Minibinder design against the bacterial ATP synthase delta subunit

One phenylalanine stands out at this site on the delta subunit of bacterial ATP synthase, because the starting minibinder gathers aromatic and leucine side chains around it. The binder has 64 residues, forming two helices joined by a long loop. All structures here are predictions, and every verdict on binding is computed from them rather than measured.

Target sequence: MATNVSEPVARMYALALLEIGRERGIVGKVHEGLMLLAEAWKDTSFKDFFTSPRLNKDDKAKALTLALQGKVAPEFLNFVLLLVKKRREAIFDNIVGAFEKYRDEAENRVHAYVEAGSPFNEAEKEALKQSLRQASGGKDVVLHYEDQPELLGGARVRLGDLVVDTTLKRRLSVLARKLA

Starting binder: SAAETAEAAYMRRFRNMKRFIRGESKTADDDDDDFENTDPNVPNAYGLTTPQFAQLLMRKLGLQ

Backbone model:
């Protein structure tokens, strides 16, 4: 039922899947399959269904093959079938997280999460992205925005472990210098 | 040594996992986490045939 080593096991699956994706030039296709299943995972009835130990392994594997063959990368289908065979469906979301983390590391990419009381215009977004790129040592920065009216004219930016909370938009250059 | 044995087992599982994902192996090797396996070949609790089950999965995954 519960796994006592779910995080290390999820990392093993994610690394295996990423390595094969890179070897065969299909990381994008593999990621598409992960997102397809991750979206379905948000539905509690699907999650319960997919993870149920009451379902026969062979029937589940045959049904997944019929549903997915020709619609996802064959390597992704084999990955899903392996999860069914090993009864590891329950750690699927841990595997997705680990895969995205390792892929970001391999592609020298970081994610910045910006909560702002007022929208950034296009120039401000570009300036923030460039400042964070320079502060991160040239990493590819992906910006994610969320409105937070409570911040009024301020913004909160999270980049990796760093969190900077400011009430003024022009403090972005100060933020970039602190991210060294 | 015990550390080498544990590392060797990890690498064997990792290698076998990759072979399965590549489609180079039809069987997954035994490992400790197979312990929780339930009765194989028990009919599914929903009473669905394999094609019906596949159609249900396709709808839930947004493939139709």
């Amino acid at each position: 039922m519960a796994t006592n080593v779910s995080e290390p096991v999820a990392r093993m699956y994610a690394l295996a899947l990423l390595e094969i994706g890179r070897e065969r030039g299909i990381v994008g296709k593999v990621h598409e399959g992960l997102m397809l299943l991750a979206e379905a995972w948000k539905d509690t009835s699907f999650k319960d269904f997919f993870t149920s130990p009451r379902l026969n392994k062979d029937d589940k594997a045959k049904a997944l093959t019929l549903a997915l063959q020709g619609k996802v990368a064959p390597e992704f289908l084999n990955f899903v079938l392996l999860l069914v065979k090993k009864r590891r469906e329950a750690i699927f979301d841990n595997i997705v997280g680990a895969f995205e983390k390792y892929r970001d590391e391999a592609e020298n990419r970081v994610h910045a999460y910006v909560e702002a009381g007022s929208p950034f215009n296009e120039a401000e977004k570009e300036a923030l992205k460039q400042s964070l790129r320079q502060a991160s040592g040239g990493k590819d920065v992906v910006l994610h925005y969320e409105d937070q009216p409570e911040l009024l004219g301020g913004a909160r930016v999270r980049l990796g472990d760093l969190v900077v909370d400011t009430t003024l938009k022009r403090r972005l250059s100060v933020l970039a210098r602190k991210l060294a | 040594s015990a550390a080498e044995t544990a590392e060797a087992a990890y690498m064997r599982r990792f290698r076998n996992m990759k072979r399965f994902i590549r489609g180079e192996s039809k069987t997954a090797d035994d490992d400790d986490d197979d312990f929780e396996n339930t009765d194989p070949n028990v009919p599914n609790a929903y009473g669905l045939t394999t094609p019906q089950f596949a159609q249900l999965l396709m709808r839930k995954l947004g493939l139709q």

That phenylalanine is target F49, met by binder Y46, F53, L56 and L57. The binder's first helix covers another nonpolar patch around target M12, A16 and I20. Each variant is made from, and compared with, the best design so far, called the template.

1. N41H leaves predicted affinity about the same. The asparagine, in the binder's loop, has no consistent partner, and histidine only grazes target N56, probably too lightly to matter. The starting design remains the template.

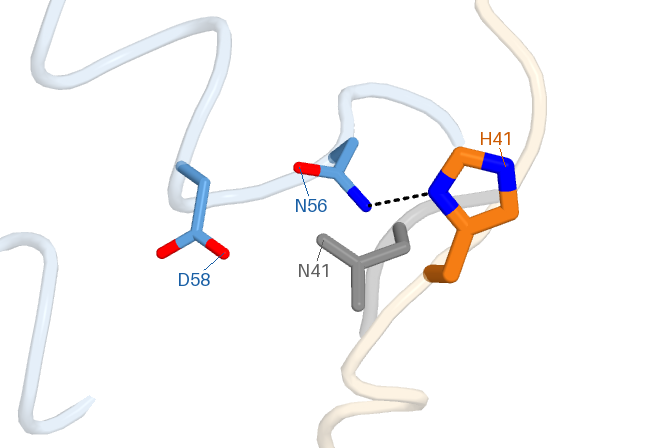
N41H near target N56 and D58, with the old side chain in gray, the new one in orange and target residues in blue. Only one of the repeated predictions is pictured each time, with dashes for its possible hydrogen bonds; the text follows the consensus of the predictions, so the two can differ.

2. N37D brings no appreciable predicted change and is not kept. Both side chains merely brush target K57 from the loop, so the added negative charge finds no salt bridge. Elsewhere, binder K60 loses its hydrogen bond to target S45.

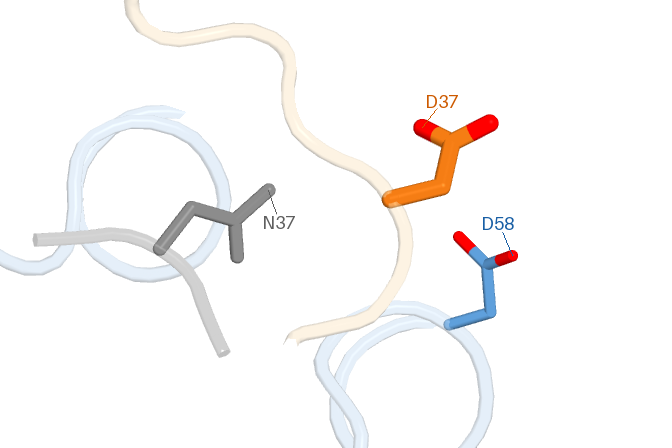
N37D beside target D58, with the old binder overlaid on the new pose.

3. With D33E, T50V and K60G together, the modelled interface holds level. Loop position 33 loses its salt bridge to target R88. In the second helix, V50 adds target D59 and A63 to the existing K62 contact, while G60 gives up a salt bridge to target D43 and a hydrogen bond to S45. These effects may cancel, or each may be small. The template is unchanged.

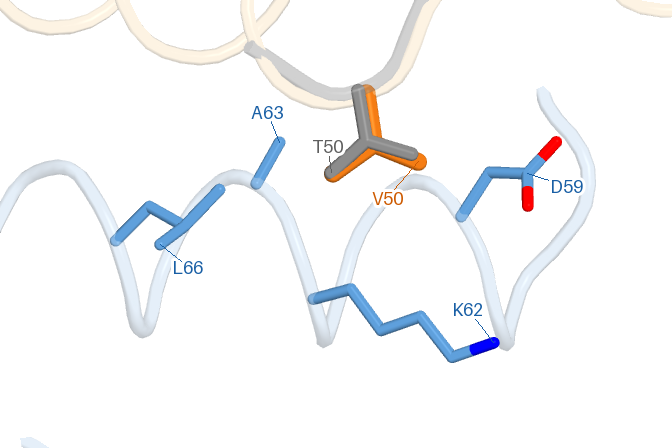
T50V with target D59, K62, A63 and L66.

4. D31N, D33K and K60F produce a large predicted gain, and this variant becomes the template. Binder F60 drops the lysine's polar bonds to target D43 and S45 but stays against target F46, plausibly a better neighbour for an aromatic ring. In the loop, K33 trades the salt bridge to target R88 for a backbone hydrogen bond to K85, and binder D32 now engages target K85 and K86. Position 31 has no stable contact before or after. No single mutation can be given the credit.

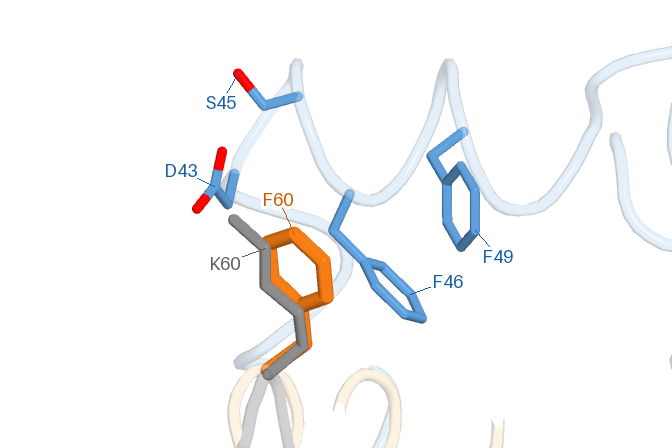
K60F with target D43, S45, F46 and F49.

5. L48K makes little difference to predicted affinity and is set aside. The loop leucine only skims target F49, and lysine has no lasting contact. Although contacts shift elsewhere, this position appears peripheral to the hydrophobic cluster.

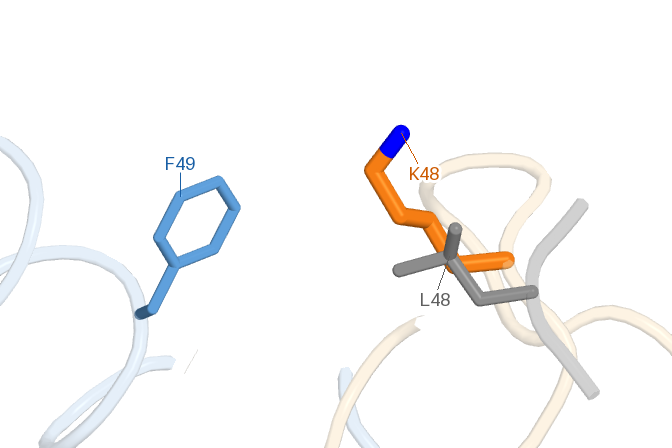
L48K next to target F49.

6. With T38V, predicted affinity rises. The loop threonine hydrogen-bonds to target D59 and K62, whereas valine rests against both and against D58. Binder T50 also picks up a hydrogen bond to target D59. Valine may suit the carbon portions of these charged side chains while T50 takes over part of the polar role. V38 joins the template.

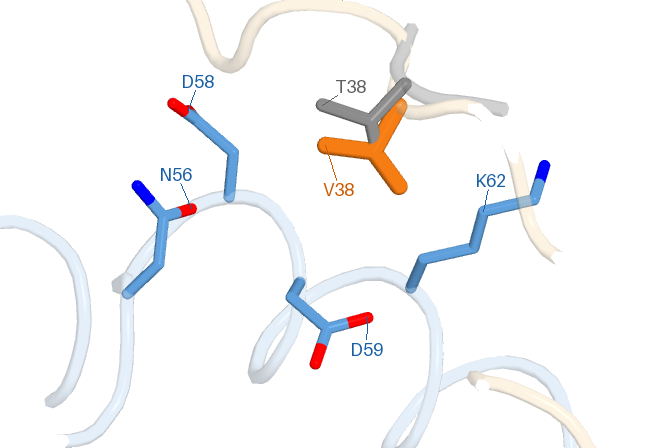
T38V among target N56, D58, D59 and K62.

7. D34P improves the modelled interface and is carried forward. Aspartate makes glancing contact with target D58 and K85, and proline with K85 alone, so the contacts do not explain the gain. Proline might restrict the loop to a useful shape, or removing a charge might ease repulsion in this acidic stretch of the binder.

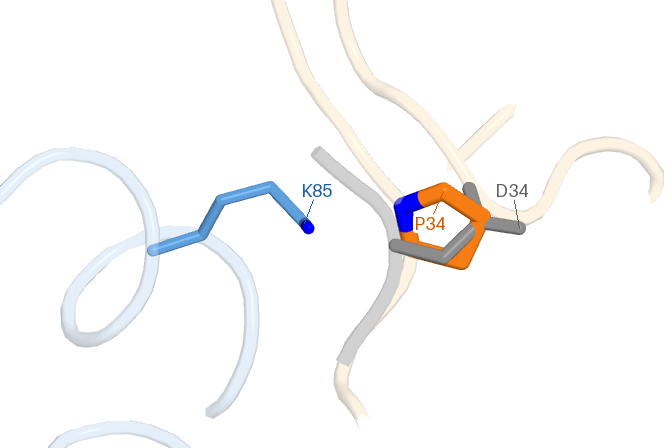
D34P near target K85, with the old binder overlaid on the new pose.

8. D29E yields neither a predicted gain nor a loss, so D29 stays. Either acid forms a salt bridge from the loop to target K86, which suggests that the pairing tolerates a longer side chain.

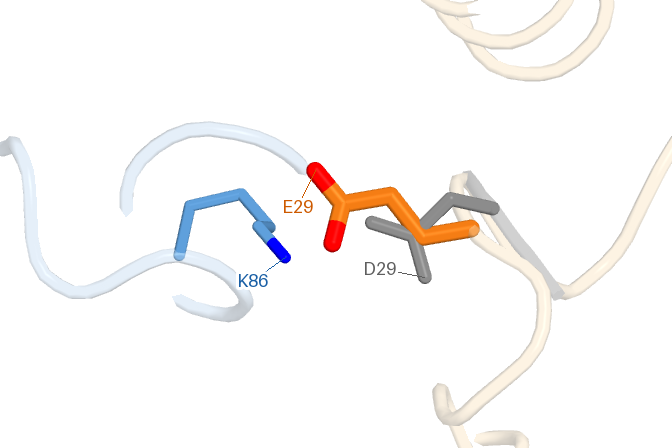
D29E with target K86.

9. After M58R, predicted affinity is essentially unchanged. On the second helix, arginine preserves methionine's contact with target A67 and adds a hydrogen bond to the backbone of L66. That bond may only repay the cost of ordering a long, well-hydrated side chain. The template keeps methionine.

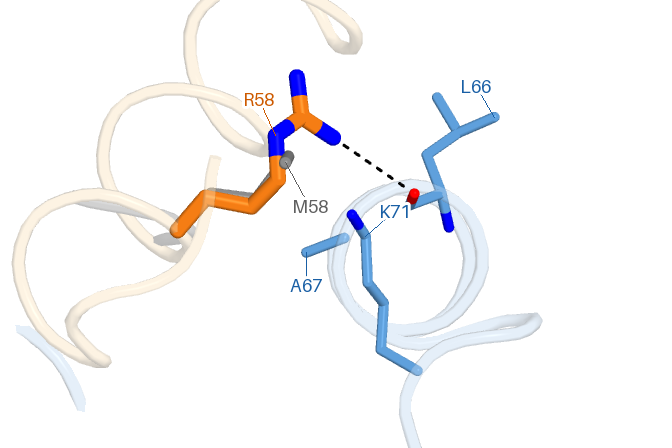
M58R alongside target L66, A67 and K71.

10. Y46F leaves the modelled interface about as good as before and is not adopted. The ring still sits among target F49, S52, R54 and L55, but the hydrogen bond to S52 disappears with the hydroxyl. The ring therefore seems to supply most of what this loop position contributes.

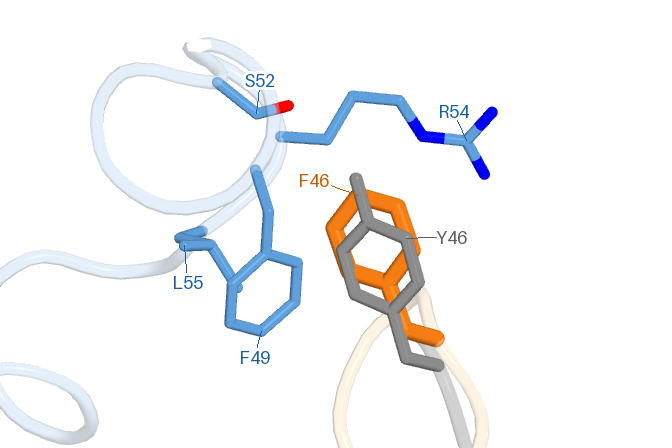
Y46F with target F49, S52, R54 and L55.

11. F35Y is neutral for predicted affinity. In the template, this loop phenylalanine nestles among target K57, D58, A61, L81, V84 and K85. Tyrosine adds hydrogen bonds to the backbone of L81 and K85 but loses the V84 contact. Stripping water from the hydroxyl may offset the new bonds, and F35 is retained.

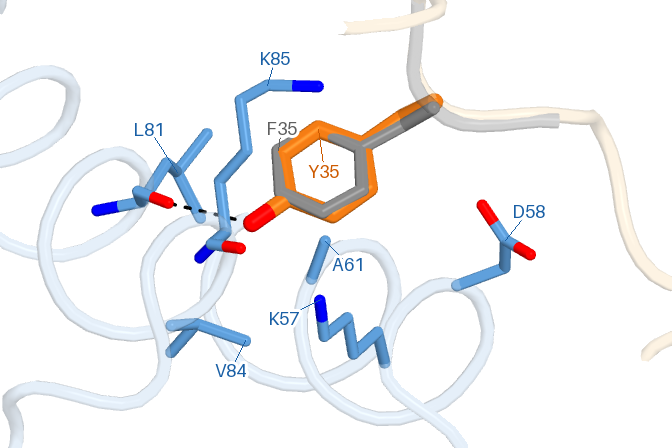
F35Y surrounded by target K57, D58, A61, L81, V84 and K85.

12. With Y10Q, the modelled interface neither improves nor deteriorates, and the template stands. Glutamine lies against target M12 as tyrosine does, so this first-helix position apparently needs no aromatic ring. Elsewhere, binder I21 gains contact with target A16 and L17, while binder D32 loses its salt bridge to target K86.

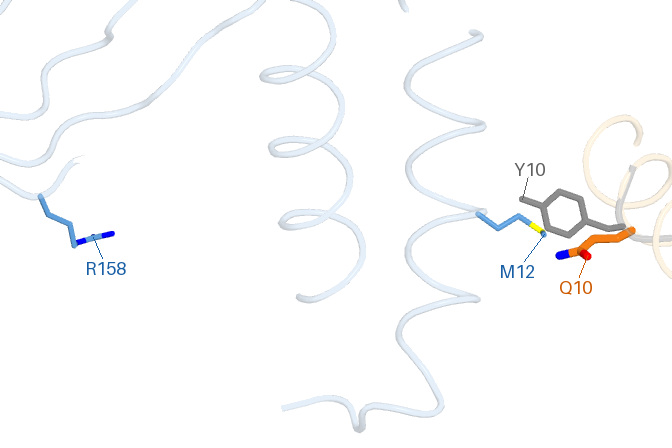
Y10Q with target M12 and R158.

13. E7D has no clear effect on predicted affinity and is dropped. Neither acid makes a persistent contact from this position on the first helix, which probably explains the indifference.

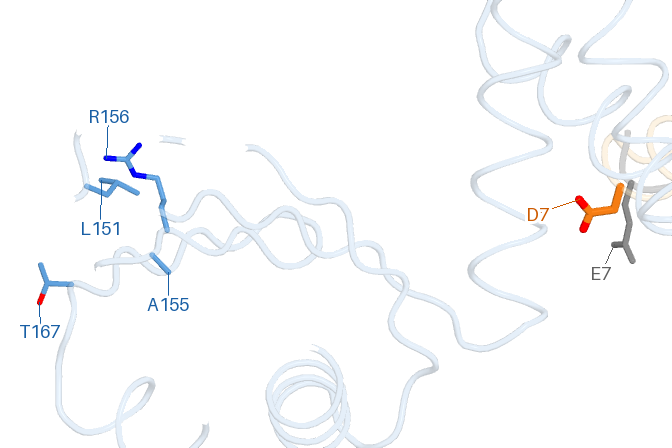
E7D with target L151, A155, R156 and T167.

14. K33D, M58E and F60K cause a large predicted loss, and none is kept. Position 33 loses its backbone hydrogen bond to target K85, and binder F35 loses contact with target K57, A61 and L81. Binder K60 still meets target F46, but without the polar bonds it has in the starting design. E58 keeps the contact with target A67 and adds a salt bridge to K71, which does not rescue the combination. The reversals at 33 and 60 fit the result of variant 4, although M58E may share the responsibility.

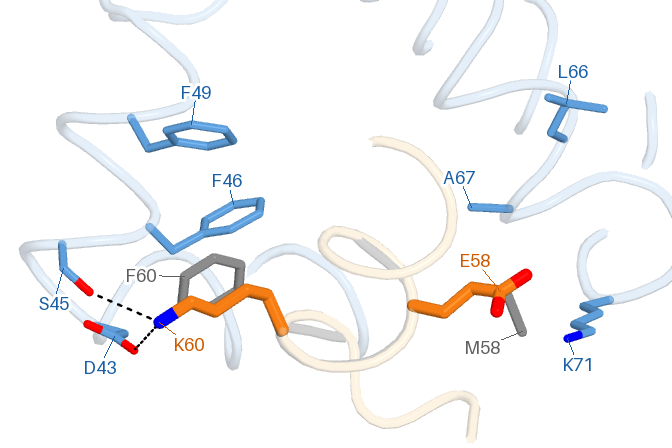
F60K and M58E with target D43, S45, F46, F49, L66, A67 and K71.

15. With F14S, G23I and L63H, predicted affinity falls sharply, and the template is retained. Serine gives up the first-helix phenylalanine's contacts with target M12, L15 and A16. Near the binder's C terminus, histidine loses leucine's contacts with target L36 and K71. In the loop, where glycine only grazes target N78, I23 reaches P74. Lost hydrophobic contact is a likely cause, but the mutations are not separated, and replacing glycine could also strain the turn.

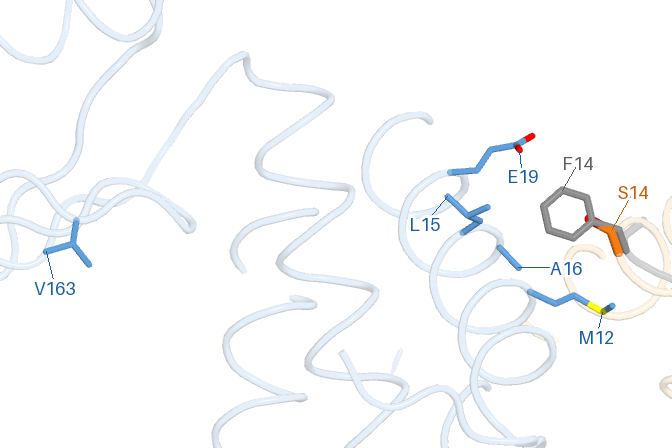
F14S with target M12, L15, A16, E19 and V163.

The best design overall is variant 7, which carries D31N, D33K, D34P, T38V and K60F. It shows a large predicted gain over the start, and its interface is modelled with confidence.

Final binder: SAAETAEAAYMRRFRNMKRFIRGESKTADDNDKPFENVDPNVPNAYGLTTPQFAQLLMRFLGLQ

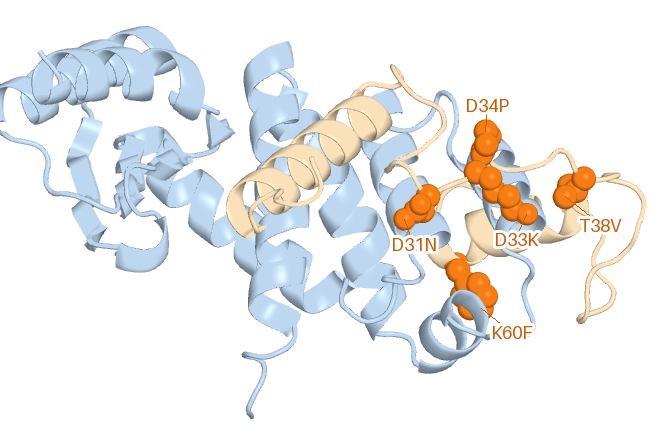
The final complex, with the target in pale blue, the binder in pale orange and side chains that differ from the start as orange spheres.

The predictions favor a binder that covers the target's nonpolar patches with both helices. On the first, F14, M17, F20 and I21 span target M12, A16, I20 and L82, while K18 and R22 pair with target E19 and E23. On the second, F53, L56, L57, F60 and L61 cover target F49, F50, F46 and L36, with binder L63 just beyond. Most of these positions are never varied, so the case for them rests on modelled contacts.

In the loop, the predictions favor valine at 38, beside target D58, D59 and K62, and proline at 34; these are the only gains traced to single mutations. Phenylalanine and tyrosine serve about equally at 35 and 46, as does either acid at 29, facing target K86. Binder N31, K33 and F60 are favored as a set.

The changes to avoid, on the evidence of combined mutations, are polar replacements for binder F14 and L63 and a return to D33 with K60. Extra hydrogen bonds from positions 35 and 58 bring no predicted gain, so the models favor keeping nonpolar contacts and a well-seated loop over adding polar bonds for their own sake.